# Designing a minibinder against a bacterial rhodanese domain

The target is a bacterial rhodanese domain-containing protein, or possibly one domain of it.

Target sequence: MEMDPAQALEFLQANPSATLLDVREVEENAYCALKGSLLIPLNSLSEALSYVDEKKAVVVYCHHGIRSLAAVRMLREKGFTKATSLRGGIDLWSTQIDASVPRY

Starting sequence of the 80-residue minibinder: MRRERRARRLLRRIRRKKELTDAEVYDFLVEILEALEGGEFSRRDAKRLFLEVIRRSENYASRDEYIREVMRQLLRMLYV

In silico complex, binder last:
């Protein structure tokens, strides 16, 4: 259900059409976000599933990887059987993949 | 009860304008931060106020160093 940052980078590079789903709050996304990500706050996700393409792989992230695990569980129950969570969230991504992403 | 009234008054001030200038964004964010640090707002109220300021800002990924720093401080207090 999870990929570490190196695995996620490799996956996203091999699957450029994959959906990168940010489940953080609006103000967190306004401060920093992974390029190309779609923002749907976790508490709105069940009502906004139509915005997530069922035909594409989905990589879900949040700040530290906890909210995104909950999101992946819900997504899989709704038919996104290969949805995955970014381990450690955008915070770990900043430290391991892209230092230009600000931390908070 | 005083905390709720303060938060409501600030919310009304923020909502008075459709769009905020960078100076206004900075001033409101500082006010929220100082009140949160002083124990004058609940985390829930501070999150609501923060969101309302951001919604009225046209530069979500602010390049203004002073605004970014206040946002960072608020985020650290609100989203541990």

The target's site centres on a mostly helical stretch from Glu25 to Tyr31, where acidic Glu25, Glu27 and Glu28 lie among Val26, Ala30 and Tyr31. Nearby target loops contribute His63, His64 and Pro102 through Tyr104.

All structures, and all verdicts on whether binding rises, falls or holds, are computed rather than measured. Each variant is built from the best design so far, the incumbent, and compared with it.

## Variant 1

Is changing the binder's tyrosine 79 to isoleucine likely to strengthen binding?

Result: No, it is predicted to weaken it greatly. In binder helix 4, Tyr79 lies against target Glu25, Glu27 and Glu28 and hydrogen-bonds to Glu27. With isoleucine, no reliable binding arrangement emerges. This acidic patch plausibly suits a broad ring tipped with a hydrogen-bond donor. Tyr79 stays.

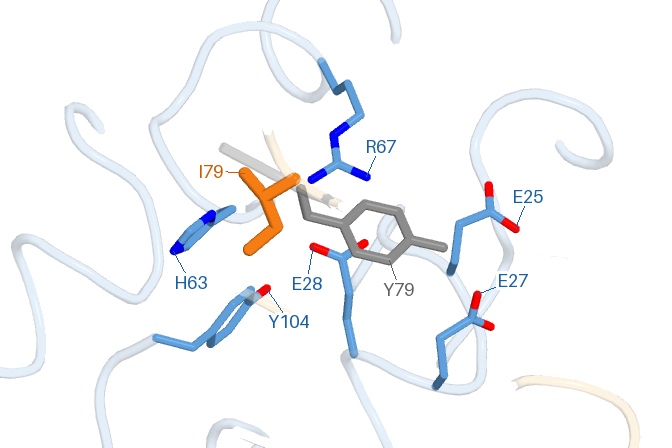
Tyrosine 79 (gray, old) to isoleucine (orange, new), overlaid on the earlier pose, with target residues including Glu25, Glu27 and Glu28 in blue. Each close-up shows one of several predicted models, with close polar atoms joined by dashes; some don't hold up in repeat predictions, and the text doesn't count them.

## Variant 2

Is phenylalanine 50 to tyrosine a gain or a loss for binding?

Result: A large predicted loss. Phe50, in binder helix 3, rests against target Glu27, whereas the variant cannot be placed with confidence. The added hydroxyl may lack room or be costly to bury. Phe50 stays.

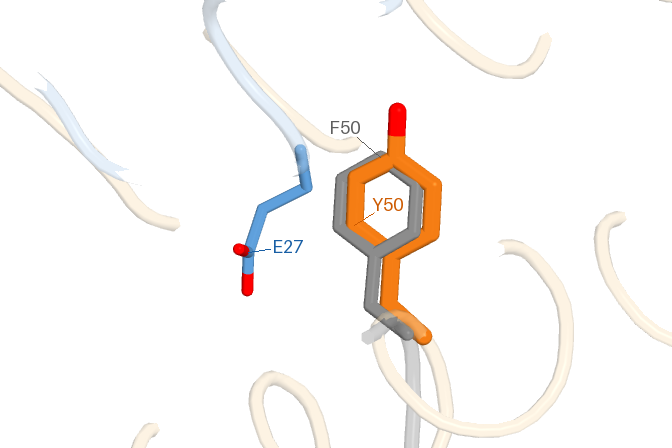
Phenylalanine 50 to tyrosine, with target Glu27.

## Variant 3

Which binds more strongly, the incumbent or a variant with alanine 61 to glycine and valine 80 to asparagine?

Result: The variant is predicted to be stronger. Both positions lie in binder loops. Ala61 grazes target Ala30, while glycine makes no lasting contact. Val80 only brushes target His63 and His64, but asparagine hydrogen-bonds to target His64 and the backbone of Tyr104. Those polar contacts may explain the gain, though neither replacement is tested alone. Both carry forward.

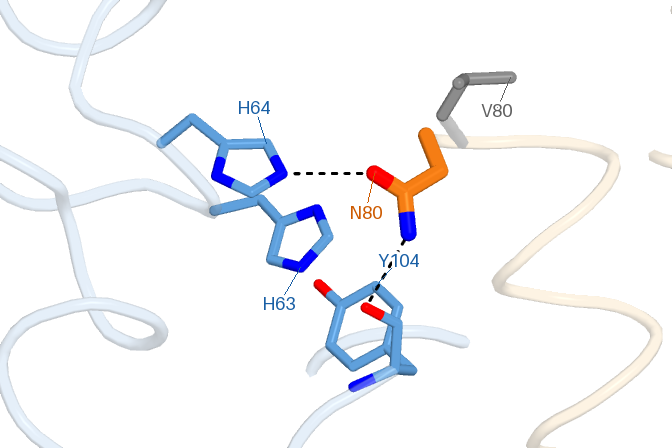
Valine 80 to asparagine, with target His63, His64 and Tyr104.

## Variant 4

Is arginine 72 to methionine a favourable change for binding?

Result: No, it is predicted to be unfavourable. Arg72, in binder helix 4, contacts target Tyr31 and Tyr104, and methionine keeps only Tyr31. Binder Arg68 also stops packing against target Tyr31, and binder Asn80 loses its bond to target His64. Arginine's flat, charged tip may help organise this region. Arg72 stays.

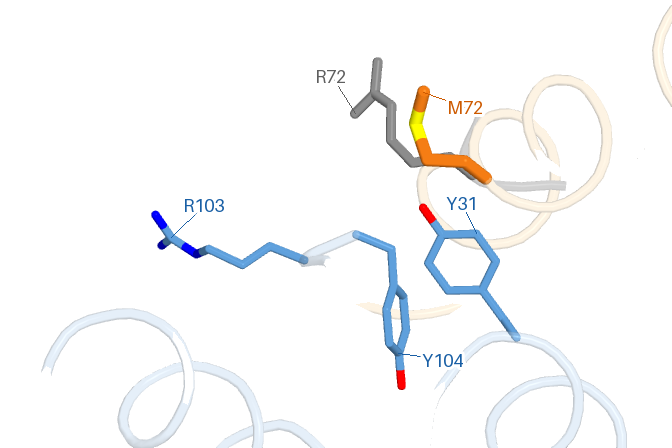
Arginine 72 to methionine, with target Tyr31, Arg103 and Tyr104.

## Variant 5

Is the leucine 75 to alanine variant predicted to be the better binder?

Result: No, it is predicted to be far worse. Leu75, in binder helix 4, nestles among target Glu27, Glu28, Tyr31 and Tyr104. Alanine gives no dependable complex, probably because its methyl group leaves that space unfilled. Leu75 stays.

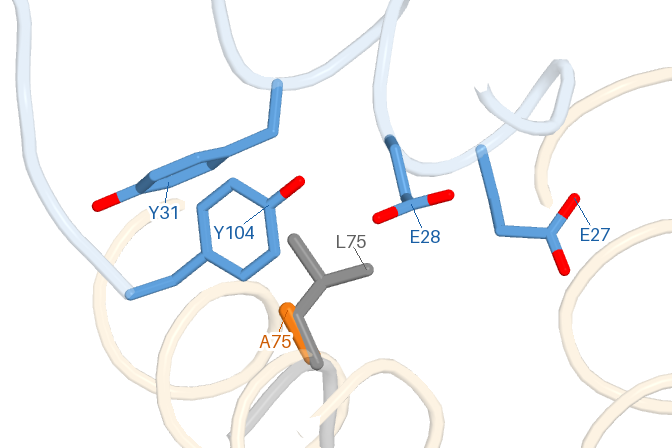
Leucine 75 to alanine, overlaid on the earlier pose, with target Glu27, Glu28, Tyr31 and Tyr104.

## Variant 6

Is leucine 51 to lysine likely to strengthen binding?

Result: Yes, stronger binding is predicted. Leu51, in binder helix 3, touches target Val26. Lysine preserves that contact and adds a salt bridge to target Glu25, so a hydrocarbon stem with a positive tip seems to suit this mixed surface. The gain comes even though binder Arg72 loses contact with target Tyr104 and binder Asn80 loses its bond to target His64. Lys51 carries forward.

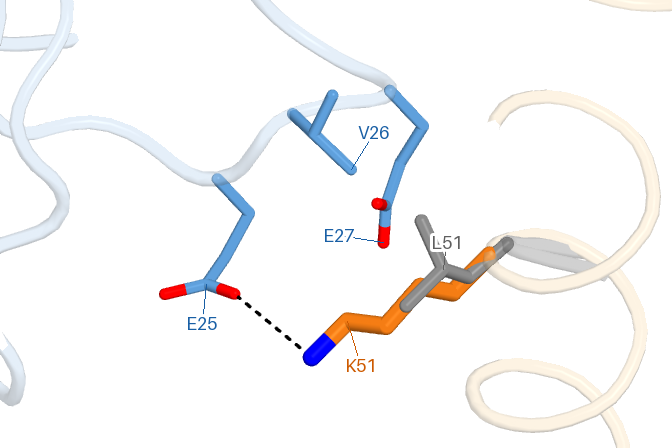
Leucine 51 to lysine, with target Glu25, Val26 and Glu27.

## Variant 7

Would you call arginine 72 to lysine a gain or a loss?

Result: A large predicted loss. Binder Arg72 contacts target Tyr31, and lysine reaches both Tyr31 and Tyr104. Elsewhere, binder Lys51 trades its salt bridge with target Glu25 for packing against Glu27, which binder Ile54 no longer touches. These shifts may be responsible, and positive charge alone appears insufficient at position 72. Arg72 stays.

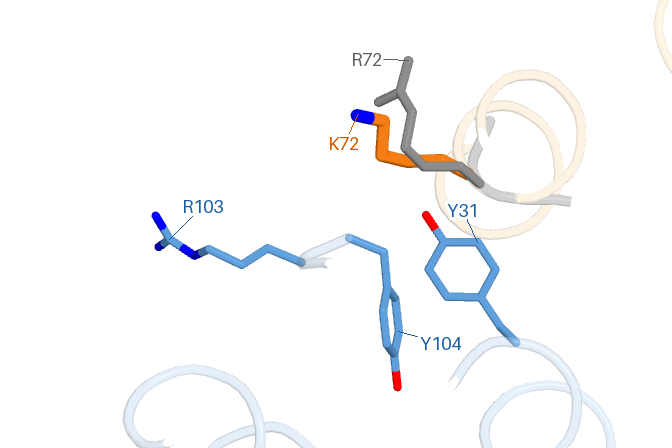
Arginine 72 to lysine, with target Tyr31, Arg103 and Tyr104.

## Variant 8

Rank tyrosine 60 to arginine plus arginine 72 to tyrosine against the incumbent: which binds more strongly?

Result: The incumbent, by a wide predicted margin. Its loop residue Tyr60 covers target Ala30, and its Arg72 meets target Tyr31. The variant has no trustworthy placement, so the two effects cannot be separated. Neither replacement is kept.

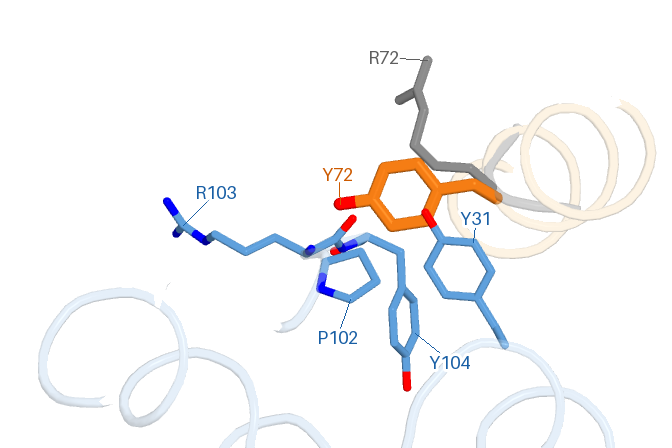
Arginine 72 to tyrosine, overlaid on the earlier pose, with target Tyr31, Pro102, Arg103 and Tyr104.

## Variant 9

Is arginine 68 to valine, together with leucine 75 to proline, favourable for binding?

Result: No, the prediction is strongly unfavourable. In binder helix 4, Arg68 hydrogen-bonds to the backbone of target Tyr31, and Leu75 sits against target Tyr31 and Tyr104. No convincing complex is found for the variant. Valine's side chain cannot donate that bond and proline tends to break helices, so either could contribute. Both are dropped.

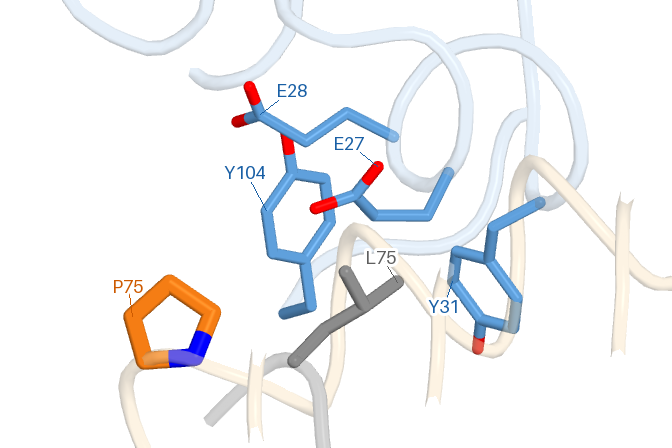
Leucine 75 to proline, overlaid on the earlier pose, with target Glu27, Glu28, Tyr31 and Tyr104.

## Variant 10

Is a variant with tyrosine 60 to glycine and leucine 75 to isoleucine predicted to bind better?

Result: No, it is predicted to be much worse, and its position on the target is uncertain. Glycine removes the ring that covers target Ala30. Isoleucine branches closer to the backbone than leucine and may fit poorly beside target Tyr31 and Tyr104. Neither effect is isolated, and the incumbent stands.

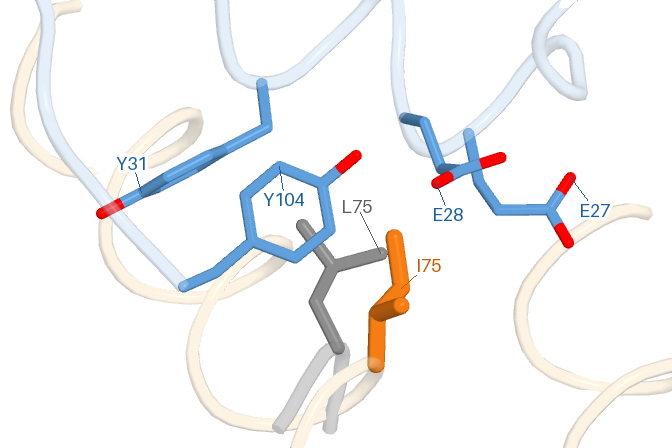
Leucine 75 to isoleucine, overlaid on the earlier pose, with target Glu27, Glu28, Tyr31 and Tyr104.

## Variant 11

Are lysine 47 to methionine and arginine 68 to histidine together likely to strengthen binding?

Result: No, the pair is predicted to be about neutral. Position 47, in binder helix 3, only skims target Glu27 with either side chain. Binder His68 keeps the bond to the target's Tyr31 backbone and packs against Tyr31 and Pro102, while binder Lys51 gains a salt bridge to target Glu27. Extra contacts need not improve a design. The incumbent stands.

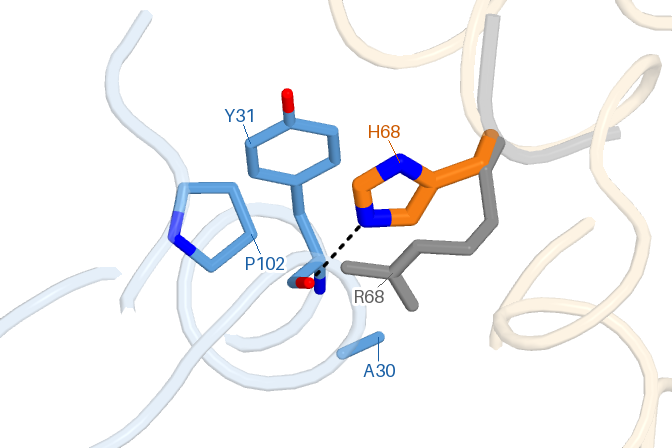
Arginine 68 to histidine, with target Ala30, Tyr31 and Pro102.

## Variant 12

Is valine 53 to alanine, combined with arginine 55 to leucine, a gain or a loss?

Result: A predicted gain. In binder helix 3, neither Val53 nor Arg55 holds a steady contact with the target, and Ala53 makes none either. Leu55, however, settles against target Val26, which binder Tyr60 now also touches. Better hydrophobic cover of that valine is a plausible cause, although an indirect contribution from Ala53 cannot be excluded. Both carry forward.

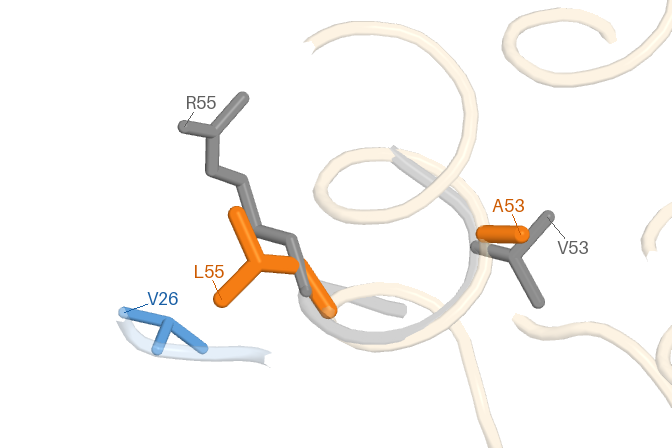
Arginine 55 to leucine and valine 53 to alanine, with target Val26.

## Variant 13

Which binds more strongly, the incumbent or a variant with the binder's aspartate 27 to alanine and lysine 47 to arginine?

Result: The incumbent is predicted to be far stronger. Binder position 27, in helix 2, has no persistent target contact before or after. Binder Lys47 grazes target Glu27, and arginine makes no stable contact. The contacts do not explain so large a drop. Neither replacement is kept.

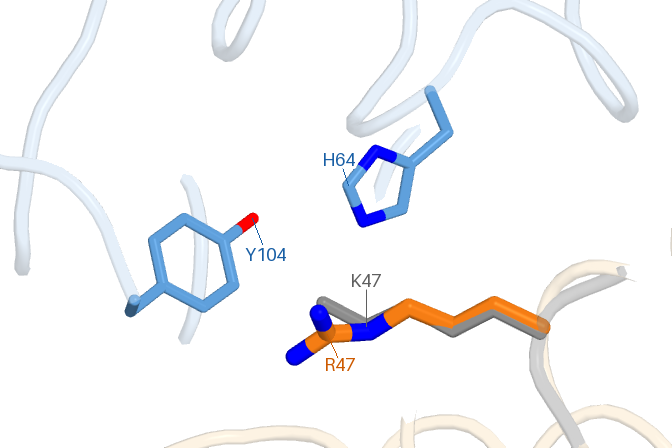
Lysine 47 to arginine, with the old binder overlaid on the new pose beside target His64 and Tyr104.

## Variant 14

Could you say whether glycine 61 to methionine plus tyrosine 79 to glutamine favours binding?

Result: No, it is computed to be highly unfavourable. Binder Gly61 scarcely meets target Ala30, while binder Tyr79 spans target Glu25, Glu27 and Glu28. The variant finds no reliable placement. Glutamine can donate hydrogen bonds but lacks the ring, and methionine may strain the loop, so either could be responsible. Both are dropped.

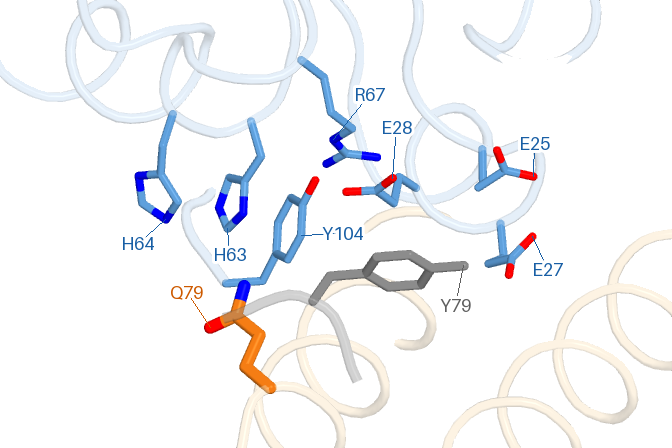
Tyrosine 79 to glutamine, overlaid on the earlier pose, with target residues including Glu25, Glu27 and Glu28.

## Variant 15

Is the leucine 75 to methionine variant predicted to be the better binder?

Result: No, it is predicted to be far worse. Leucine fits among target Glu27, Glu28, Tyr31 and Tyr104, whereas methionine leaves the complex uncertain. Both are hydrophobic and similar in size, which suggests that leucine's branched shape matters as well as its bulk. Leu75 stays.

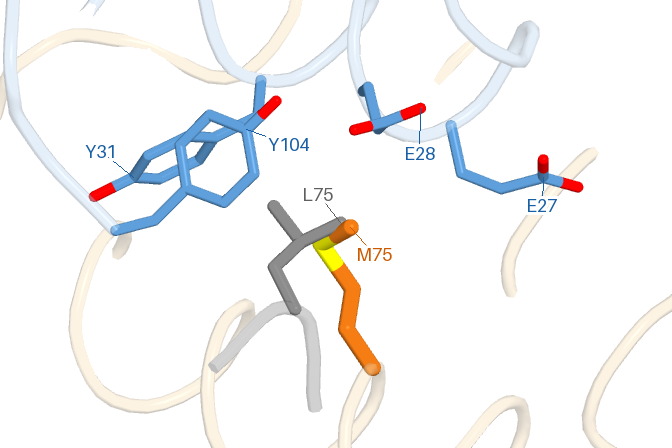
Leucine 75 to methionine, with target Glu27, Glu28, Tyr31 and Tyr104.

## Variant 16

Are lysine 47 to arginine and arginine 68 to glutamine together likely to strengthen binding?

Result: No, much weaker binding is predicted. Binder Lys47 brushes target Glu27, and binder Arg68 leans on target Tyr31 while bonding to its backbone. The variant's placement is too uncertain to assign contacts. Arg47 also appears in variant 13, which casts suspicion on it, but it is never tested alone. The incumbent stands.

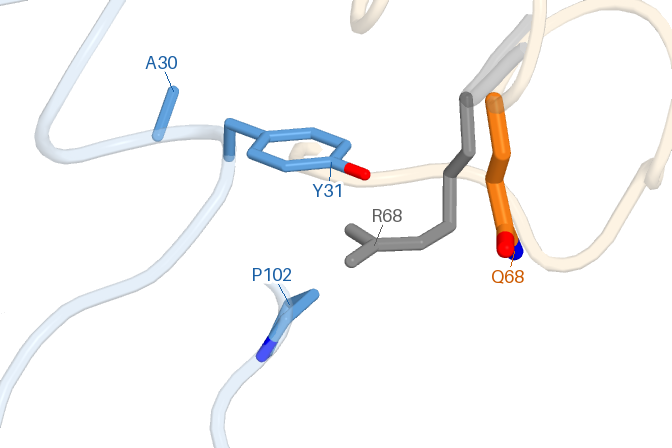
Arginine 68 to glutamine, overlaid on the earlier pose, with target Ala30, Tyr31 and Pro102.

## What this target wants

The best design is variant 12, which differs from the start by Lys51, Ala53, Leu55, Gly61 and Asn80. It is predicted to bind far better than the start, through a confidently modelled interface.

Final sequence: MRRERRARRLLRRIRRKKELTDAEVYDFLVEILEALEGGEFSRRDAKRLFKEAILRSENYGSRDEYIREVMRQLLRMLYN

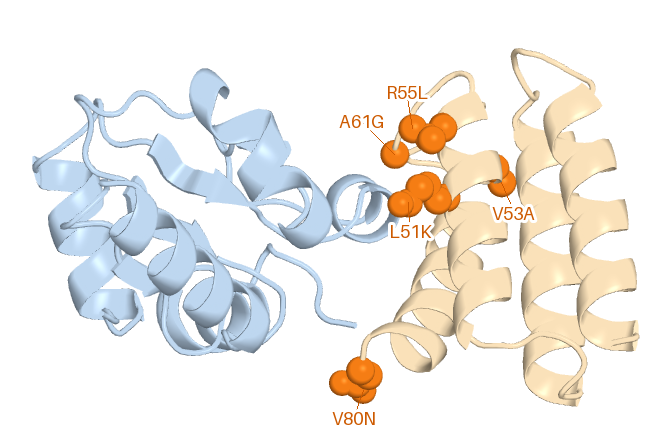
The final complex, with the target pale blue, the binder pale orange and side chains that differ from the start as orange spheres.

The predictions favour an interface built on binder helix 4. Leu75 supplies a branched hydrophobic side chain beside target Tyr31 and Tyr104, and Tyr79 brings a ring and hydroxyl to the target's glutamates. Binder Arg68, Met71 and Arg72 gather around target Tyr31, while binder Arg76 meets target Tyr104. Arginine is the preferred residue among those tried at 72. At 68, histidine preserves the backbone hydrogen bond and is tolerated alongside Met47.

On binder helix 3, the predictions favour Phe50 against target Glu27 and a positive Lys51 near target Glu25. Hydrophobic cover of target Val26 by binder Leu55 and the loop's Tyr60 also appears useful. Binder Asn80's hydrogen bonds do not persist in the final model, so its role is less certain.

The predictions argue against removing the ring at binder position 79, adding a hydroxyl at 50, or shrinking or reshaping the side chain at 75. Even conservative replacements, such as lysine at 72 or methionine at 75, carry a large predicted cost.